Mutational analysis of a minibinder against HypA

An exposed phenylalanine projects from a helix of the hydrogenase maturation factor HypA, from an Actinomycetes bacterium, at the site addressed here by a 63-residue minibinder. All structures and outcomes below were computed, and none was checked by experiment.

Target sequence: MHEYSITCSIIKILNDLIKKHKIKKIKKINFDISPLAHIEPQSIEFYYDFLTKSSKVLKDASLKFRKDKIKIECSICGKSFKSENIVSNCVYCSGNKLRIINSDDIKIMSIET

Starting binder: QPPADSGSRKTRAEREILIELMRLLIRKIEEVIAASGVGSPEARRKIRFYLRQLREAYYEYQQ

Folding the sequences together gives this model.
């Protein structure tokens, strides 16, 4: 996983939003990180600061990171649920054939201007 | 051996940005060493962080 490339993609998305909504300043960006993602927030912050040092709109924005809940699908009953932790059994049928269905990405949840 | 798949080749401008990043990371490491040497756990943690980023930047540069 290359946090540099991920940060470049984030900035591209932010620039598209800035253009579309004519944003003058972004003060805060809230991210959700998938439990499957091998992403260090400190690396994203470092690359963001480096890549945005000349951007009046993006510079010095506060980056906040939240780990997303684990999304689990039960193969026995077909139902899905979210959990803070790894579990061994389905909350609906107590079956033990579970799989994690999260994507392995980081997402922009919100921006504050 | 260079990567066989070139699904995303970097431009000259992108490579120059990565060179600037690598130079910055080397400077950050030098600053930590000059300020506190390598004896403290905090200094070693900072150096390891910058070295990891330097390795990542180098691999990106080679793409």
């Amino acid at each position: 996983m290359h946090e540099y490339s991920i940060t470049c993609s984030i900035i591209k998305i932010l620039n598209d939003l800035i253009k579309k909504h004519k944003i003058k300043k972004i003060k805060k960006i809230n991210f959700d990180i998938s439990p499957l993602a091998h992403i260090e927030p400190q690396s994203i912050e470092f690359y963001y600061d480096f890549l945005t040092k000349s951007s009046k709109v993006l510079k010095d924005a506060s980056l906040k990171f939240r780990k997303d809940k684990i999304k689990i699908e039960c193969s026995i009953c077909g139902k899905s649920f979210k959990s803070e932790n790894i579990v061994s059994n389905c909350v609906y049928c107590s079956g033990n054939k579970l799989r994690i269905i999260n994507s392995d990405d980081i997402k922009i949840m919100s921006i504050e201007t | 051996q260079p990567p066989a798949d070139s699904g995303s080749r970097k431009t000259r401008a992108e490579r120059e940005i990565l060179i600037e990043l690598m130079r910055l990371l080397i400077r950050k490491i030098e600053e930590v060493i000059a300020a506190s040497g390598v004896g403290s756990p905090e200094a070693r943690r900072k150096i390891r962080f910058y070295l990891r980023q330097l390795r990542e930047a180098y691999y990106e540069y080679q793409q």

That phenylalanine, Phe46, lay near the target's Tyr47 and Phe50, with Tyr4 and several polar residues completing the site. The binder faced them with its second and third helices. Each candidate was made from the best design so far, called the template, and compared with it.

(1) For the F49L variant, binding was expected to be on par with the template's. Phe49, on the third helix, had packed against the target's Gln42, Ser43 and Phe46, whereas leucine reached only Gln42. Binder residues Leu24, Lys28 and Gln53 picked up contact with Phe46, perhaps offsetting this and the loss of some polar links. The mutation was not retained.

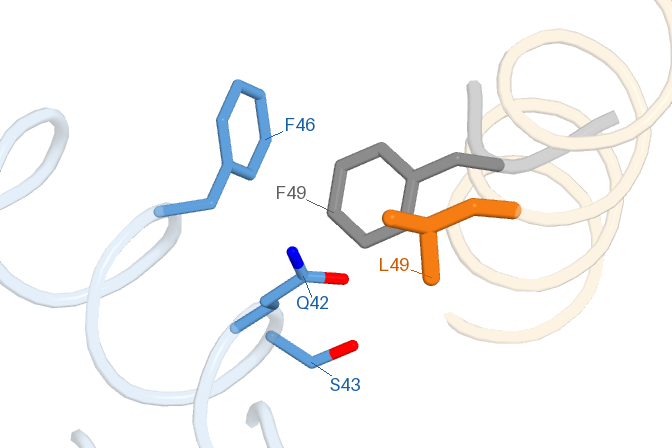
F49L beside the target's Gln42, Ser43 and Phe46, with the old side chain gray, the new one orange and target residues blue. Here and below, any dashes link polar atoms that lie close in one sampled model; some don't hold up in repeat predictions, and the text doesn't count them.

(2) With L25W, affinity was predicted to decrease. Leu25, on the second helix, had rested against the target's Phe46, and the tryptophan variant could not be placed with confidence. The indole was possibly too bulky for this space.

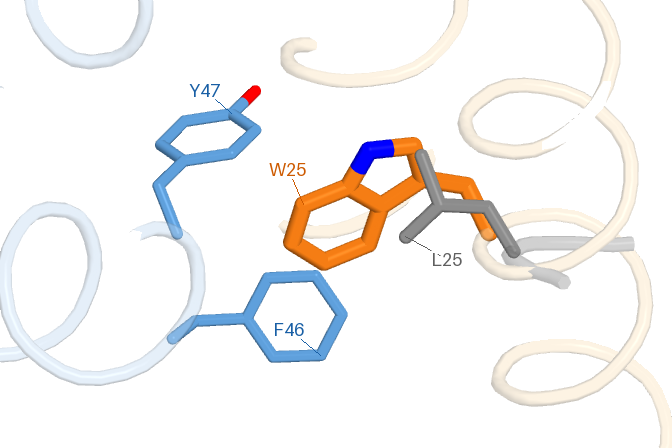
L25W with the target's Phe46 and Tyr47.

(3) When E60A was introduced, modelled affinity fell. Glu60, near the end of the third helix, had hydrogen-bonded to the target's His2 and Ser5 and packed on Tyr4. Alanine lacks both the reach and the polar tip, which may explain why no reliable complex emerged.

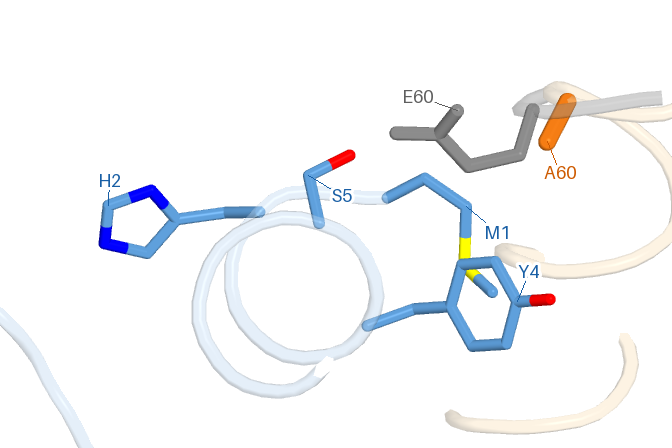
E60A with the target's Met1, His2, Tyr4 and Ser5.

(4) The E20R variant was expected to bind about as well as the template. Glu20, on the second helix, had packed on the target's Phe50 and formed a salt bridge with Lys53. Arginine lost the bridge and only grazed Phe50, while the binder's Glu56 gained contact with the target's His2. The bridge thus appeared dispensable, but the template was unchanged.

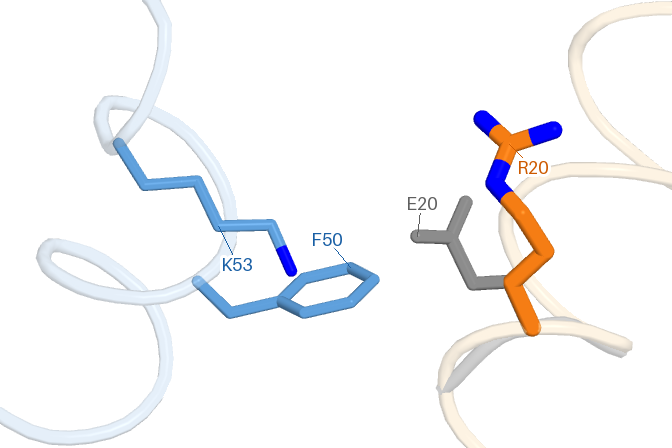
E20R with the target's Phe50 and Lys53.

(5) With E60Q, a decrease in affinity was predicted, and the binding mode became uncertain. Glutamine nearly matches glutamate in size and can still form hydrogen bonds, so the result suggested that the carboxylate itself mattered beside the target's His2 and Ser5.

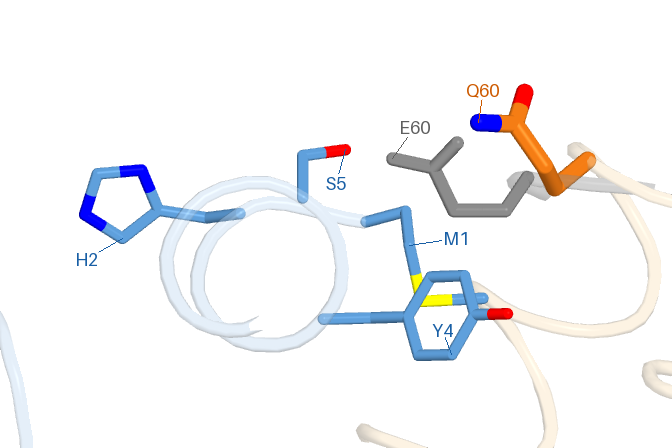
E60Q with the target's Met1, His2, Tyr4 and Ser5.

(6) Putting R52S into the binder lowered its computed affinity. From the third helix, Arg52 had formed salt bridges with the target's Glu3 and Glu40 and a hydrogen bond to Ser43. The variant had no dependable pose, plausibly because short, neutral serine cannot engage that acidic patch.

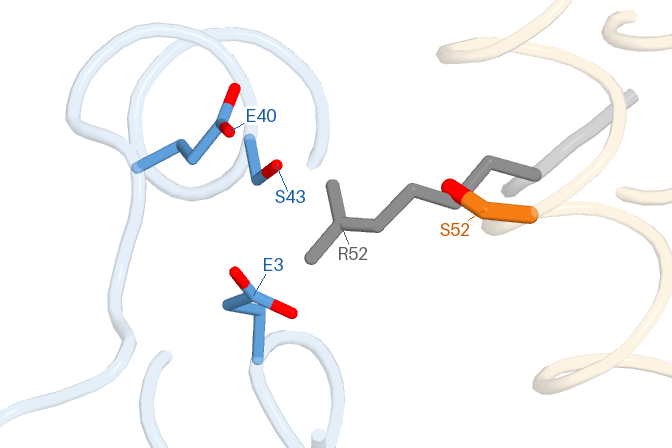
R52S with the target's Glu3, Glu40 and Ser43.

(7) For Y50I, binding was expected to be weaker than the template's, and no convincing arrangement was found. The binder's Tyr50 had only brushed the target's Phe46, so the contacts did not explain the result. A β-branched residue may have suited the third helix less well.

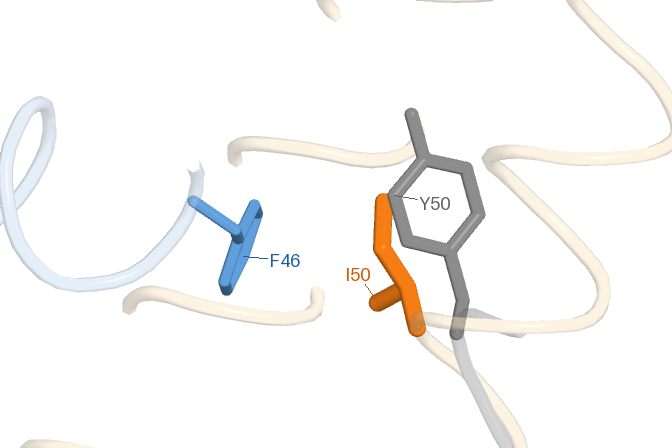
Y50I with the target's Phe46.

(8) With E60H, affinity was predicted to drop, leaving the complex poorly defined. Histidine can hydrogen-bond, but offers neither the charge nor the shape that glutamate had presented to the target's His2, Tyr4 and Ser5. Polarity alone seemed insufficient here.

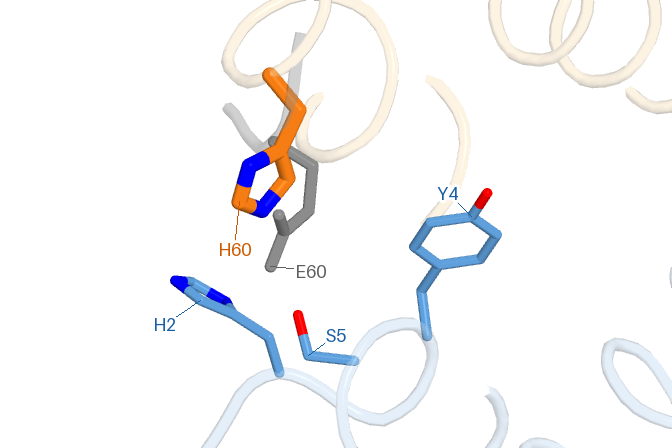
E60H with the target's His2, Tyr4 and Ser5.

(9) When F49Y was introduced, modelled affinity fell and the binder had no clear placement. The mutation added only a hydroxyl to the ring lying against the target's Gln42, Ser43 and Phe46. Since leucine had been tolerated, extra length or polarity was the likely difficulty.

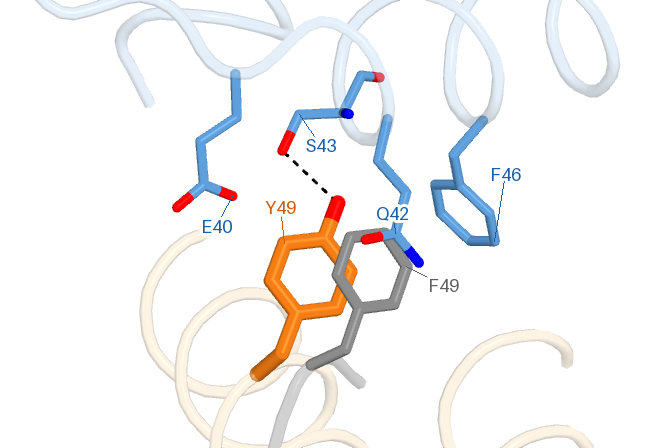
F49Y with the target's Glu40, Gln42, Ser43 and Phe46.

(10) The E56R variant was expected to bind more weakly than the template. Glu56, on the third helix, had only lightly touched the target's Met1, His2 and Tyr47, which gave little explanation for the unresolved pose. Arginine may have been too long, or unsuited to the positive amino terminus nearby.

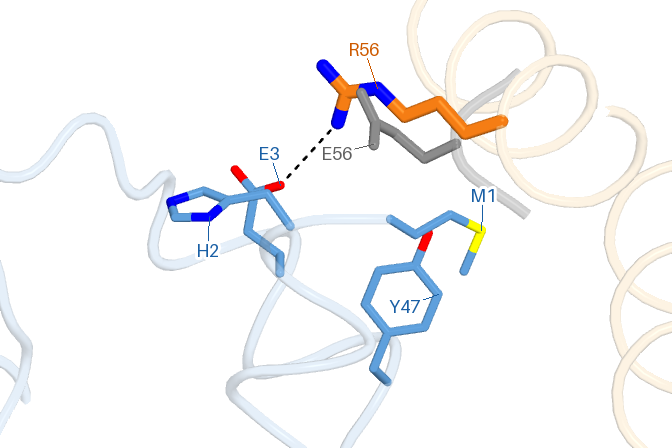
E56R with the target's Met1, His2, Glu3 and Tyr47.

(11) With Q53R and A57V together, affinity was predicted to increase. On the third helix, Arg53 kept glutamine's hydrogen bonds to the target's Ser43 and Tyr47 and added a salt bridge to Glu40. Val57 packed on Tyr47, where alanine had made no steady contact, and the binder's Glu56 gained a hydrogen bond to the same tyrosine. Meanwhile Arg52 lost its links to the target's Glu3 and Ser43, and Glu60 its bond to Ser5. Neither mutation could be credited separately, and both entered the template.

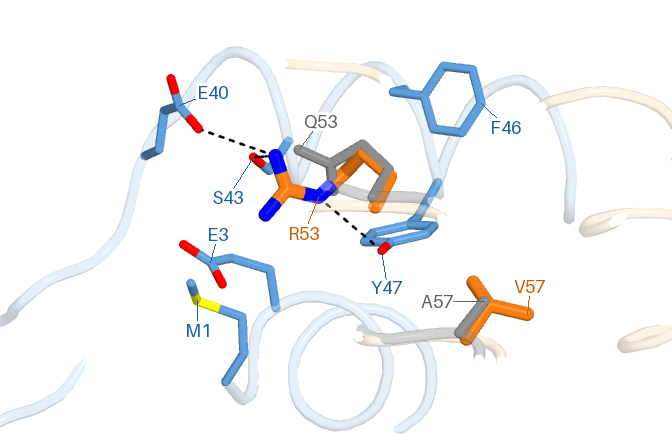
Q53R and A57V with the target's Met1, Glu3, Glu40, Ser43, Phe46 and Tyr47.

(12) When E56R was put into this new template, computed affinity fell sharply and no credible pose remained. Glu56 now packed on the target's Met1 and Tyr47 and hydrogen-bonded to Tyr47 and the backbone of His2, Glu3 and Tyr4. Arginine cannot accept such bonds, a loss that presumably outweighed any relief of repulsion from Glu3.

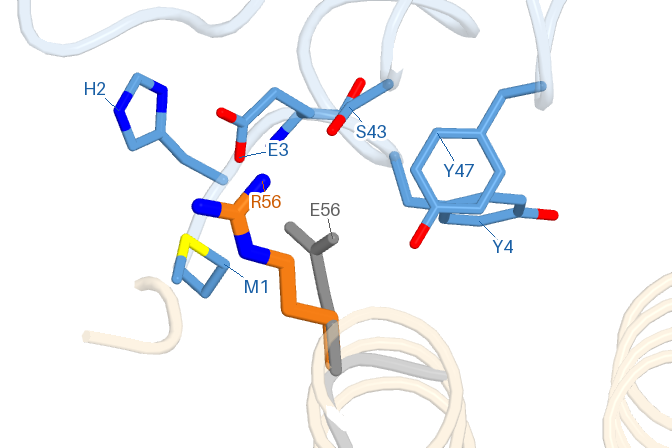
E56R, laid onto the earlier design's pose, with the target's Met1, His2, Glu3, Tyr4, Ser43 and Tyr47.

(13) For E16A, binding was expected to be stronger than the template's. Neither side chain at this second-helix position touched the target consistently, so contacts offered no explanation. Alanine may have stabilized the helix, or the removal of a negative charge may have helped indirectly. The mutation was carried forward.

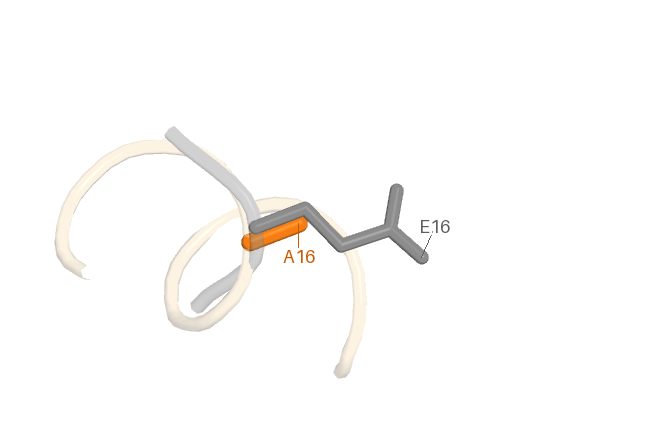
E16A, with no target residue close enough to be drawn.

(14) With L25R, affinity was predicted to decrease greatly, and the binder could not be positioned reliably. A long, charged side chain had replaced the leucine against the target's Phe46. Together with the tryptophan result, this suggested a need for a nonpolar residue of moderate size.

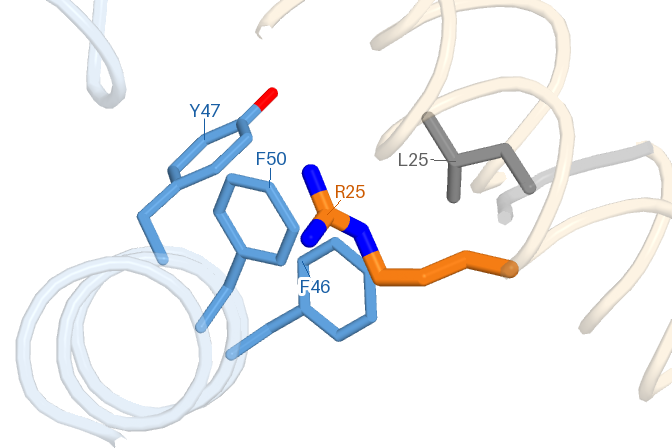
L25R, laid onto the earlier design's pose, with the target's Phe46, Tyr47 and Phe50.

(15) When Y50I and E56D were introduced together, modelled affinity fell steeply. Ile50 lost tyrosine's faint contact with the target's Phe46. The shorter Asp56 still hydrogen-bonded to the target's Tyr47 and exchanged a backbone bond to Glu3 for one to Tyr4, but lost glutamate's packing while remaining near Glu3's like charge. New contacts from binder Lys28 to Phe46 and Arg53 to Glu3 did not compensate. Y50I had already been unfavorable alone, so the share due to E56D was uncertain.

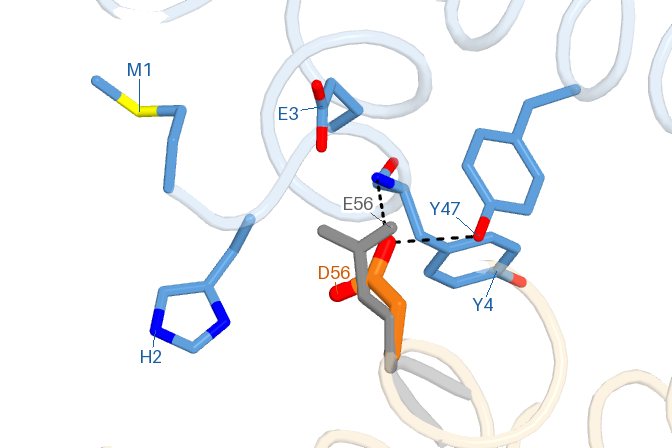
E56D with the target's Met1, His2, Glu3, Tyr4 and Tyr47.

(16) The E60S variant was expected to bind far more weakly than the template and had no well-defined pose. Glu60's only steady contact by now was its packing on the target's Tyr4, which serine was probably too short to preserve. As the larger glutamine and histidine had also been unfavorable earlier, charge may have contributed too.

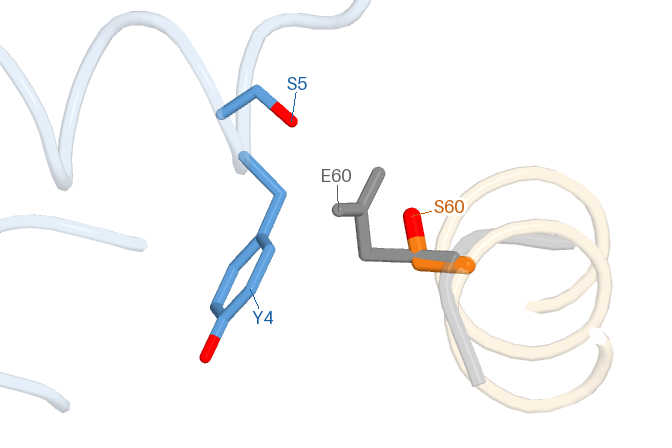
E60S with the target's Tyr4 and Ser5.

(17) With R53L, affinity was predicted to increase greatly. Leucine gave up arginine's salt bridge to the target's Glu40 and its hydrogen bonds to Ser43 and Tyr47, but kept the packing on Phe46 and Tyr47. Around it, the binder's Leu24 and Tyr50 replaced Leu21 and Phe49 against Phe46, and Arg52 regained its salt bridge to the target's Glu3. A compact nonpolar side chain apparently suited these aromatic rings better, and the mutation was adopted.

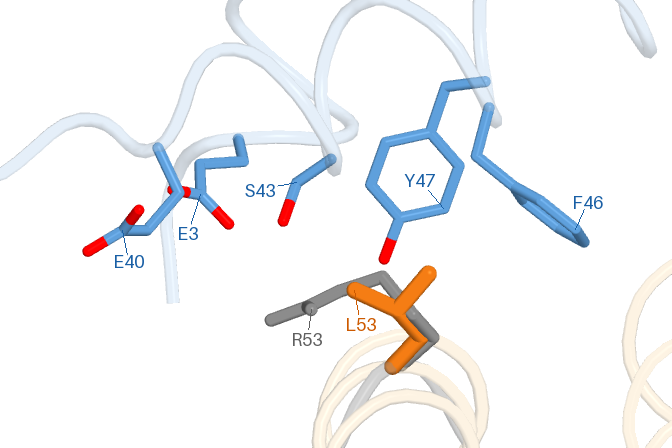
R53L with the target's Glu3, Glu40, Ser43, Phe46 and Tyr47.

This last candidate was the best overall. It differed from the start by E16A, Q53L and A57V, had a confidently modelled interface, and was predicted to bind far more strongly.

Final binder: QPPADSGSRKTRAERAILIELMRLLIRKIEEVIAASGVGSPEARRKIRFYLRLLREVYYEYQQ

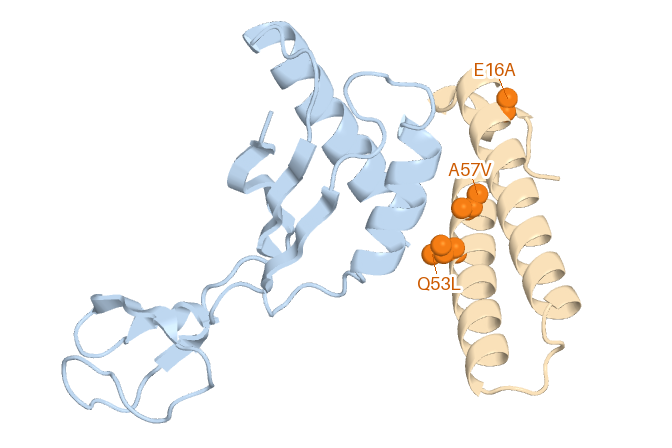
The whole final complex, with the target pale blue, the binder pale orange and the side chains that differ from the start as orange spheres.

The predictions favored a largely nonpolar face against the target's aromatic residues. On the binder, Leu24, Leu25, Tyr50 and Leu53 met Phe46; Leu21, Leu53 and Val57 met Tyr47; Ile17, Leu21 and Leu24 covered Phe50; and Leu18 and Leu21 reached Tyr4. Of these, positions 17, 18, 21 and 24 were never varied, and Val57 was not tested alone. Leucine was preferred at 25 and 53, tyrosine over isoleucine at 50, and phenylalanine or leucine at 49. Away from the interface, alanine was favored at 16.

At the polar margin, the predictions favored Arg52 facing the target's Glu3 and Ser43, Glu56 accepting hydrogen bonds from the amino-terminal backbone and Tyr47, and Glu60 beside Tyr4. They counted against bulk or charge at binder position 25, a hydroxyl on the ring at 49, serine at 52, arginine at 56 and every replacement tried at 60. Salt bridges were not uniformly valuable: the one from position 20 appeared optional, and position 53 fared better with leucine packed against the target's rings.